The starting design is an 81-residue minibinder that lays its four strands against helices and strands of the target, a mobile element protein from Methanosarcinaceae.

Target: MGTNRPIKFRILELFLDGEEHWNYEIVSKIQEEYNMKRNYGRDSINFDIIELASGGMLKDVEQKVDEEGIYKKGFLLHKYVITDFGKVRGSDACLRYV

Starting design: SNELNLSEEDKKKIKQIIKEQKKQVGGDAEPKRAVLRSSGKRYILTAVFERKDGKEEIIHTKIQLEANDDDEDSVSQYIIQ

Backbone model:
Amino acid sequence: MGTNRPIKFRILELFLDGEEHWNYEIVSKIQEEYNMKRNYGRDSINFDIIELASGGMLKDVEQKVDEEGIYKKGFLLHKYVITDFGKVRGSDACLRYV
Amino acid sequence: SNELNLSEEDKKKIKQIIKEQKKQVGGDAEPKRAVLRSSGKRYILTAVFERKDGKEEIIHTKIQLEANDDDEDSVSQYIIQ
């Protein structure tokens, strides 16, 4: 079922379009899909995104200070794109949950 | 004071990691900013390096720390000077 998919798999799936996405855009979408609207859920999803980047599945291609407080005022926002390694891992995860 | 919840051993380890990352980035890159994020026993260091031409290099690294916080229900972020 869609909402039973592990959050990290869904994050990678959202990046499989090969497009660049800001962390807060992905966080917002996951919060809605998994009903995690509280700040802890927000921060936990963001941690998962950054962990995927630390593992080489996403590449950090741009950053900016969150002056408007879209996510957390004064902190860095990050734009990511999926790597070749991330495409392989994401495609394998999608097949396992078809 | 949030940054000071880390042991002196952990702070030393973070400084050493940033020194090693500077070598990997190479050239004229100098450390500009570091953010430590934690969730339970998981730690991710984000280091930002700035070159003389203003370009920035960003490295996210999963690290191991000796901190004895086993609280898996918290997610924290700390800015390291």

The binder's Arg37, Ser39, Arg42 and Ile44 gather around Phe47 on a target helix, with binder Val75 and His60 near opposite ends of that helix. The binder's Arg33, Glu56 and Ile58 reach the target's strands. All structures here are computed, and each replacement's effect is inferred from how a prediction model scores the interface, not measured.

What happens with methionine in place of Ser38 and asparagine in place of Ile58? The mutant scores below the start. Position 38, in the first strand, still only grazes target Phe47. In the third strand, Asn58 adds hydrogen bonds to target Asp60 and Gln63, so the contacts do not explain the drop.

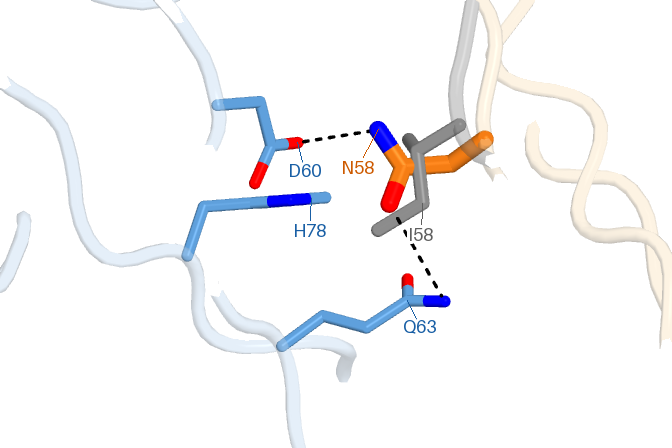
Asparagine (orange) in place of Ile58 (gray), with target Asp60, Gln63 and His78 in blue. Each close-up shows one of several predicted models, with close polar atoms joined by dashes; some don't hold up in repeat predictions, and the text doesn't count them.

How about lysine in place of Ser39 and leucine in place of Glu56? This mutant ranks far lower than the start, and the model cannot place it reliably. Leucine's side chain cannot hydrogen-bond to target Gln63, Glu56's partner, but either replacement could be responsible.

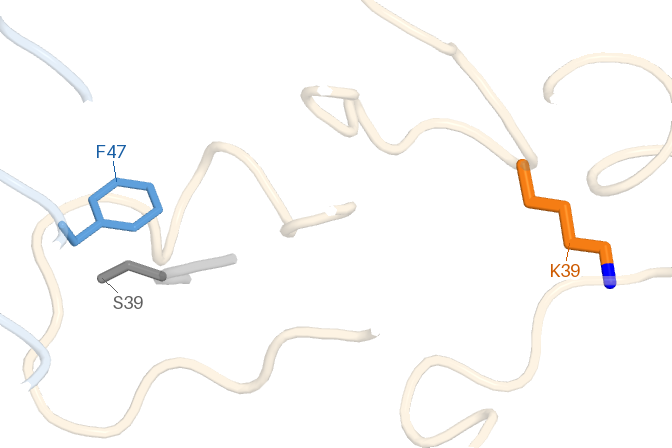
Lysine in place of Ser39, overlaid on the starting pose near target Phe47.

What does the second strand make of isoleucine in place of Arg42 and valine in place of Ile44? The pair is predicted to be very harmful, leaving no dependable pose. Isoleucine cannot form Arg42's salt bridges with target Asp48 and Glu51, and valine may fill the space beside target Phe47 and Ile50 less fully.

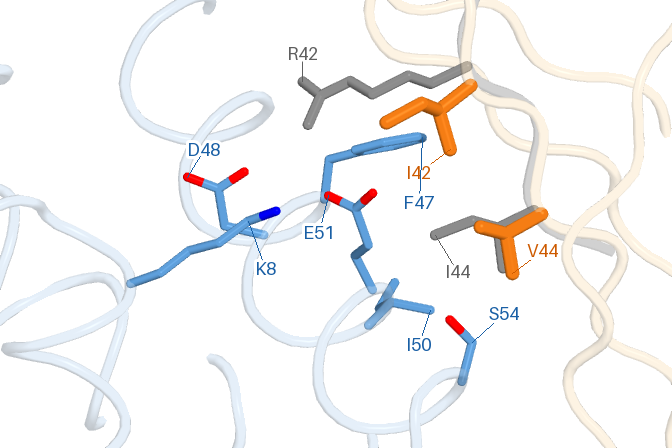
Isoleucine in place of Arg42 and valine in place of Ile44, overlaid on the starting pose by target Phe47, Asp48, Ile50 and Glu51.

Where do histidine in place of Arg42 and aspartate in place of Gln77 lead? They score far below the start, with placement uncertain. Gln77 only skimmed the target, so a likelier cause is that short, mostly neutral histidine cannot reproduce arginine's salt bridges.

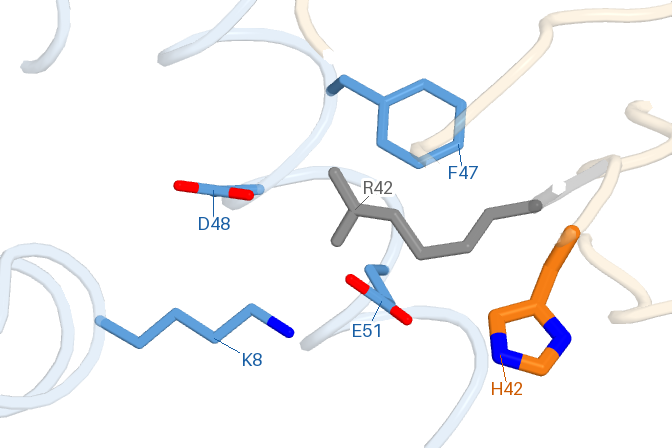
Histidine in place of Arg42, overlaid on the starting pose by target Phe47, Asp48 and Glu51.

What of tryptophan in place of Arg37 and lysine in place of His60? By the score, this mutant is far inferior, and its pose is unresolved. His60 lay against the target helix and hydrogen-bonded to target Asp60 and Tyr80, a double role that flexible lysine may fill poorly. Tryptophan might also crowd target Phe47 and Ile50.

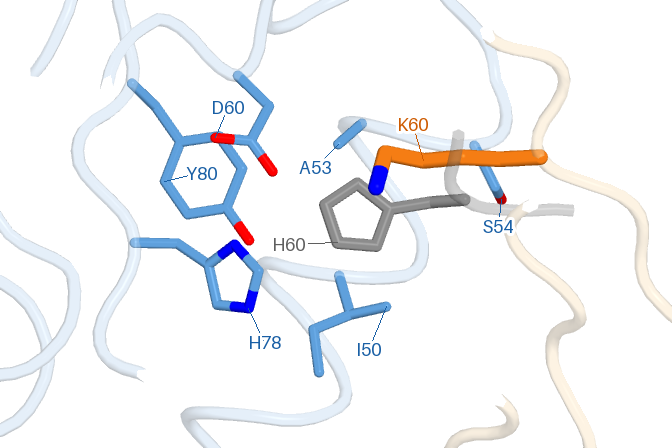
Lysine in place of His60, with target Ile50, Ser54, Asp60 and Tyr80.

How do leucine in place of Ser38 and asparagine in place of Ile44 fare? They rank far lower than the start and yield no trustworthy complex. Ile44 rested on target Phe47 and Ile50, a greasy surface that probably suits a polar amide less well.

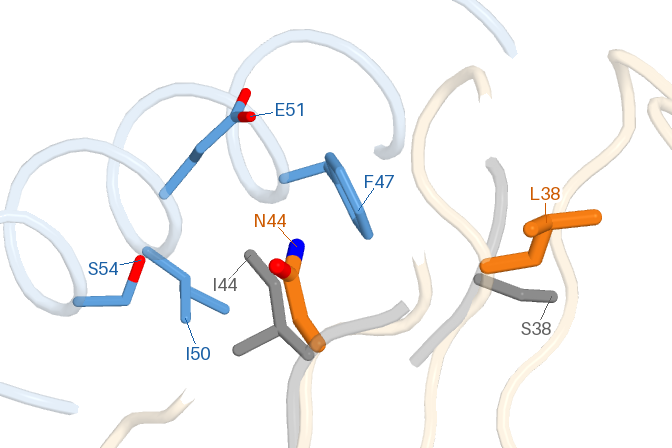
Asparagine in place of Ile44 and leucine in place of Ser38, overlaid on the starting pose by target Phe47 and Ile50.

What comes of phenylalanine in place of Arg42 and lysine in place of Val75? The mutant scores far below the start, without a settled pose. Position 42 again loses its charge, while in the fourth strand a long lysine may not fit where valine met target Tyr40, Asp43 and Ser44.

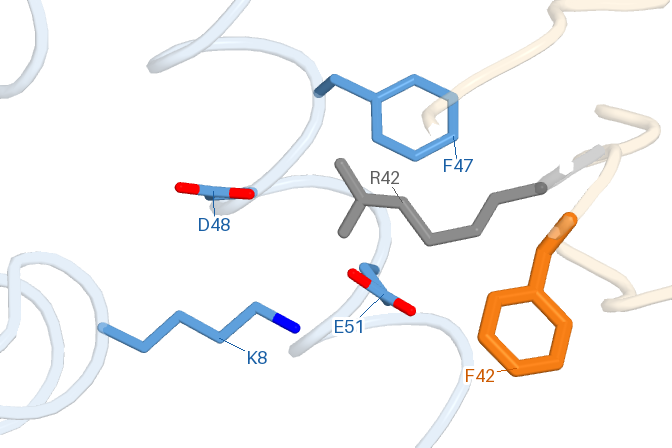
Phenylalanine in place of Arg42, overlaid on the starting pose by target Phe47, Asp48 and Glu51.

And tyrosine in place of Ser38, with valine in place of the loop residue Asp73? The pair is predicted to be harmful, and the pose is uncertain. The original residues only brushed target Phe47 and Tyr40, respectively, so their contacts explain little.

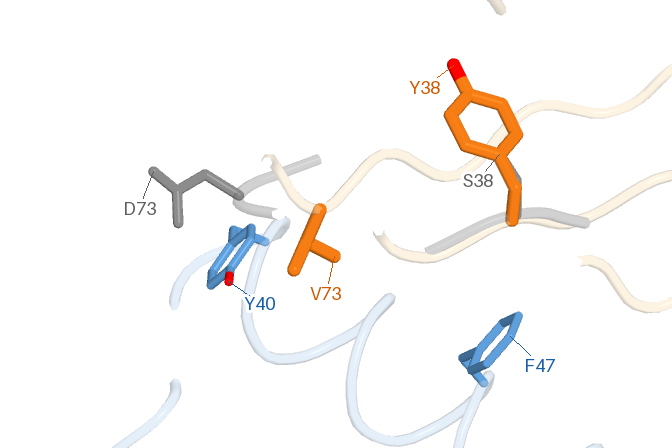
Valine in place of Asp73 and tyrosine in place of Ser38, with target Tyr40 and Phe47.

What follows from glutamate in place of both Arg37 and Ile58? The mutant ranks far lower and cannot be placed with confidence. Position 58 adjoined target Asp60, and position 37 faced a helix rich in acids, so charge repulsion is plausible.

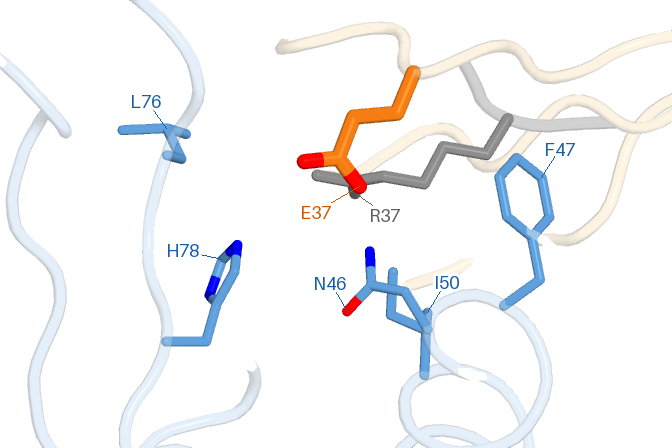
Glutamate in place of Arg37, with target Asn46, Phe47 and Ile50.

How does the design take alanine in place of Ser38 and proline in place of Lys62? It scores far below the start, with no reliable pose. Proline removes Lys62's salt bridge to target Glu51 and, lacking a backbone amide hydrogen, may disturb the third strand.

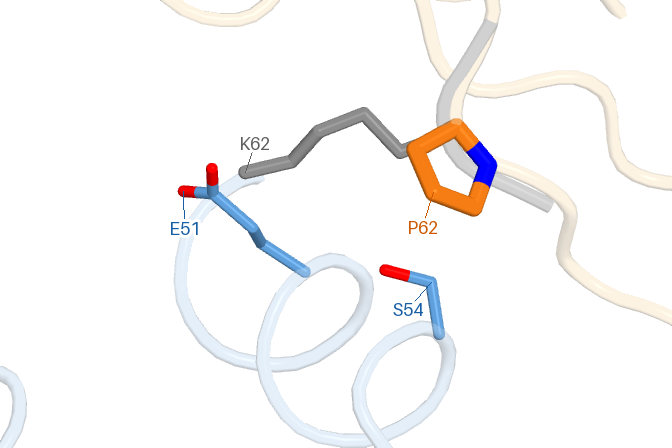
Proline in place of Lys62, overlaid on the starting pose by target Glu51 and Ser54.

What about histidine in place of Arg37 and leucine in place of Val48? This mutant ranks far higher and becomes the running best, carrying both forward. Histidine keeps arginine's contacts with target Phe47 and Ile50, while the longer leucine, in the second strand, settles against target Leu76, which valine hardly reached. Binder Arg33 gains target Val65 and Gly74, and binder Val35 gains target Phe75. Closer packing there may outweigh losses such as Arg42's salt bridge to target Asp48, though neither replacement can be credited alone.

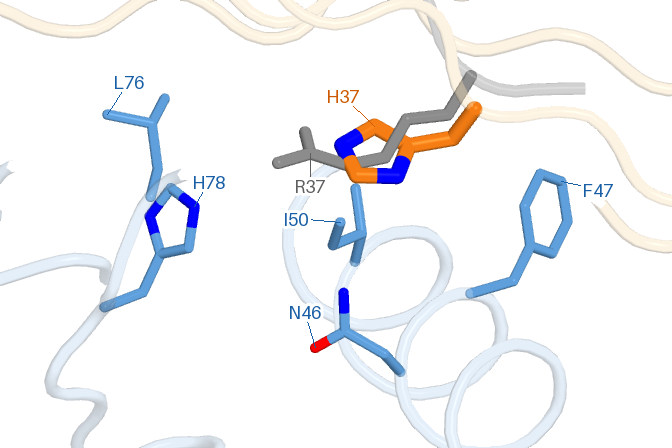
Histidine in place of Arg37, with target Phe47, Ile50 and Leu76.

What do leucine in place of Val35 and arginine in place of Tyr78 do? They score far below the new running best. Position 35 still meets target Phe75 and Leu76, and position 78 still grazes that phenylalanine, leaving the fall unexplained.

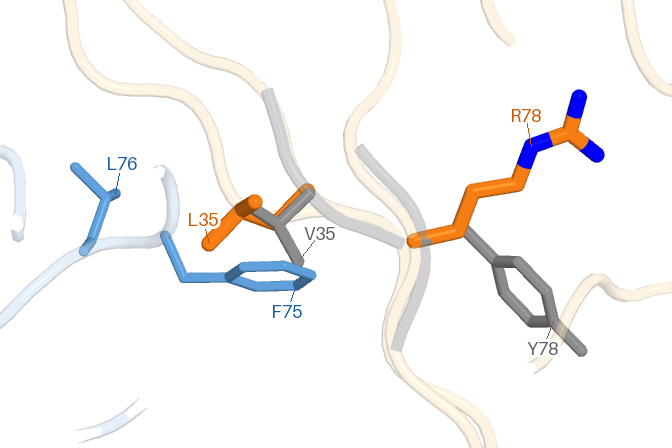
Leucine in place of Val35 and arginine in place of Tyr78, with target Phe75 and Leu76.

How does lysine in place of Ser39 fare alongside threonine in place of Ile58? The pair is predicted to be helpful, and both join the running best. Lys39 retains serine's contact with target Phe47, adding a hydrogen bond to target Ser44 and a salt bridge to target Asp48. Thr58 stays against target Asp60 and Gln63 and hydrogen-bonds to the latter. Either could contribute, although Asn58 also added hydrogen bonds in a mutant that ranked lower.

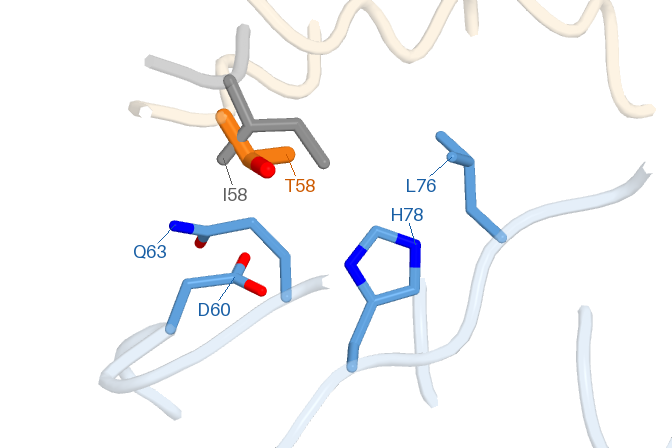
Threonine in place of Ile58, with target Asp60, Gln63 and His78.

Where do phenylalanine in place of Ser38 and asparagine in place of Ile44 leave the design? By the score, it is inferior to the running best. Phe38 remains peripheral, while Asn44 hydrogen-bonds to target Ser54 but loses target Phe47 and Glu51. This again suggests that nonpolar packing matters at position 44.

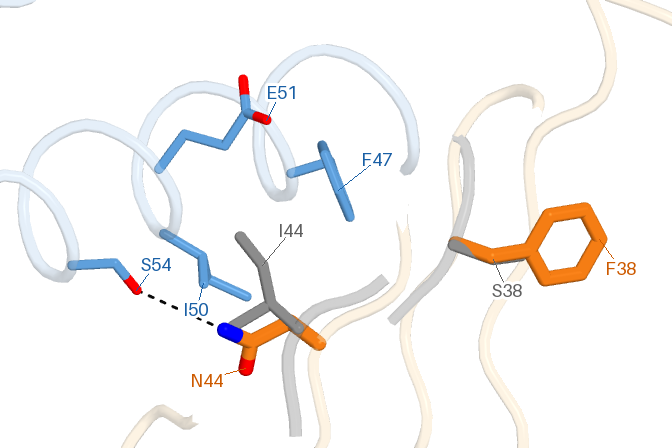
Asparagine in place of Ile44 and phenylalanine in place of Ser38, with target Phe47, Ile50, Glu51 and Ser54.

What is the effect of valine in place of Pro31 and tyrosine in place of His37? They are predicted to be harmless, scoring about level with the running best, and are not kept. Position 31 has no lasting target contact either way, and tyrosine's ring covers target Phe47 and Ile50 as histidine's does.

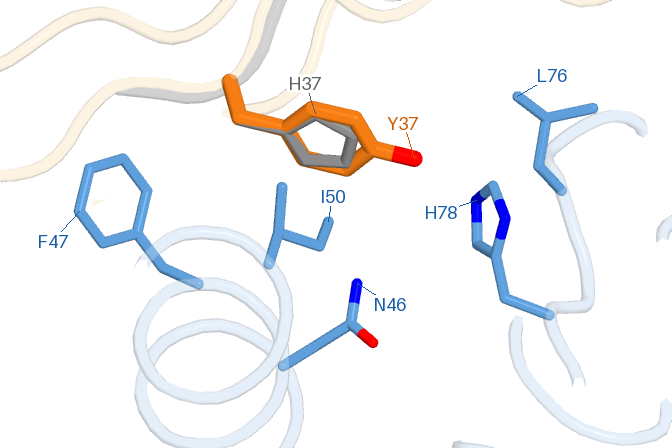
Tyrosine in place of His37, with target Phe47 and Ile50.

How about tryptophan in place of Lys39 and valine in place of Glu56? The mutant ranks far lower than the running best. Tryptophan spreads over target Tyr40, Asp43, Ser44 and Phe47 but gives up lysine's salt bridge and hydrogen bond, while position 56 loses its backbone hydrogen bond to target Gln63. Broader packing apparently fails to repay these losses.

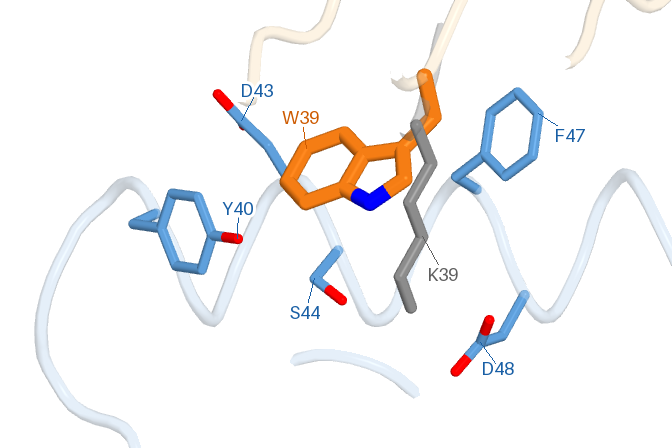
Tryptophan in place of Lys39, with target Tyr40, Asp43, Ser44, Phe47 and Asp48.

What happens with glutamate in place of Val35 and aspartate in place of Leu48? The pair is predicted to be harmful. Both still touch target Leu76, and Glu35 even hydrogen-bonds to its backbone, but holding charges against this nonpolar patch probably costs them favorable contact with water.

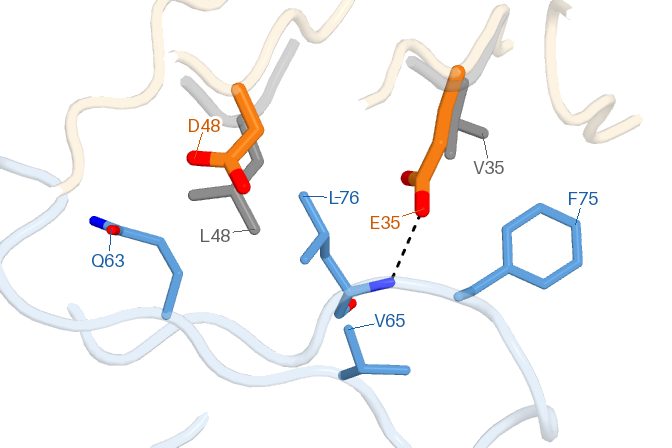
Glutamate in place of Val35 and aspartate in place of Leu48, with target Gln63, Val65, Phe75 and Leu76.

What comes of tyrosine in place of both His37 and His60? The mutant ranks about even with the running best, which stays as it is. Tyr37 keeps target Phe47 and Ile50, and Tyr60 preserves the hydrogen bonds to target Asp60 and Tyr80, suggesting that either polar ring can serve.

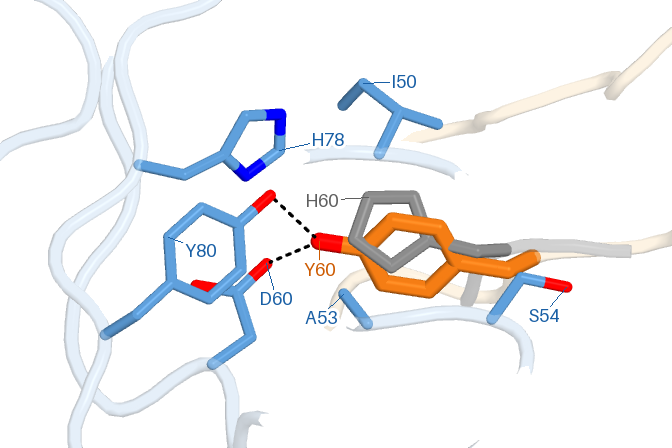
Tyrosine in place of His60, with target Ile50, Ser54, Asp60 and Tyr80.

The best design overall has histidine in place of Arg37, lysine in place of Ser39, leucine in place of Val48 and threonine in place of Ile58. It scores far above the start, with a confidently predicted interface.

Final design: SNELNLSEEDKKKIKQIIKEQKKQVGGDAEPKRAVLHSKGKRYILTALFERKDGKEETIHTKIQLEANDDDEDSVSQYIIQ

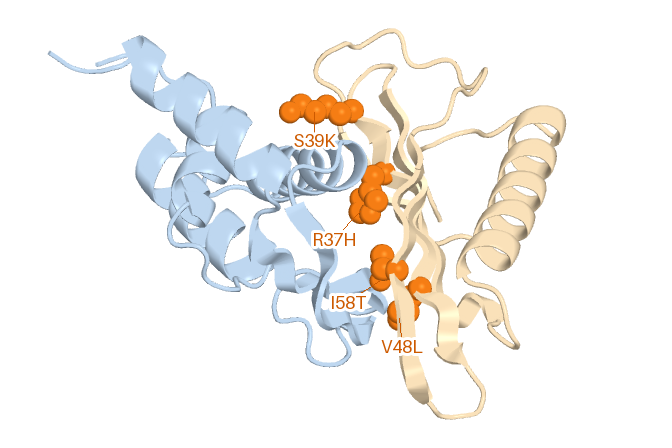
The final complex, with the target pale blue, the binder pale orange and side chains that differ from the start as orange spheres.

Against this target, the predictions favor a binder that covers two nonpolar patches. Target Phe47 and Ile50 suit histidine or tyrosine at binder position 37 and isoleucine at 44, while the patch at target Phe75 and Leu76 suits valine at 35 and leucine at 48. Around these, the predictions favor lysine at 39 and arginine at 42 for target Asp48 and Glu51, threonine at 58 for target Gln63, and a hydrogen-bonding ring at 60 for target Asp60 and Tyr80.

Because replacements come in pairs, the cautions are tentative. The predictions favor avoiding an uncharged residue at binder position 42, asparagine at 44, tryptophan at 39, lysine at 60, proline at 62, and acids at 35, 37, 48 or 58.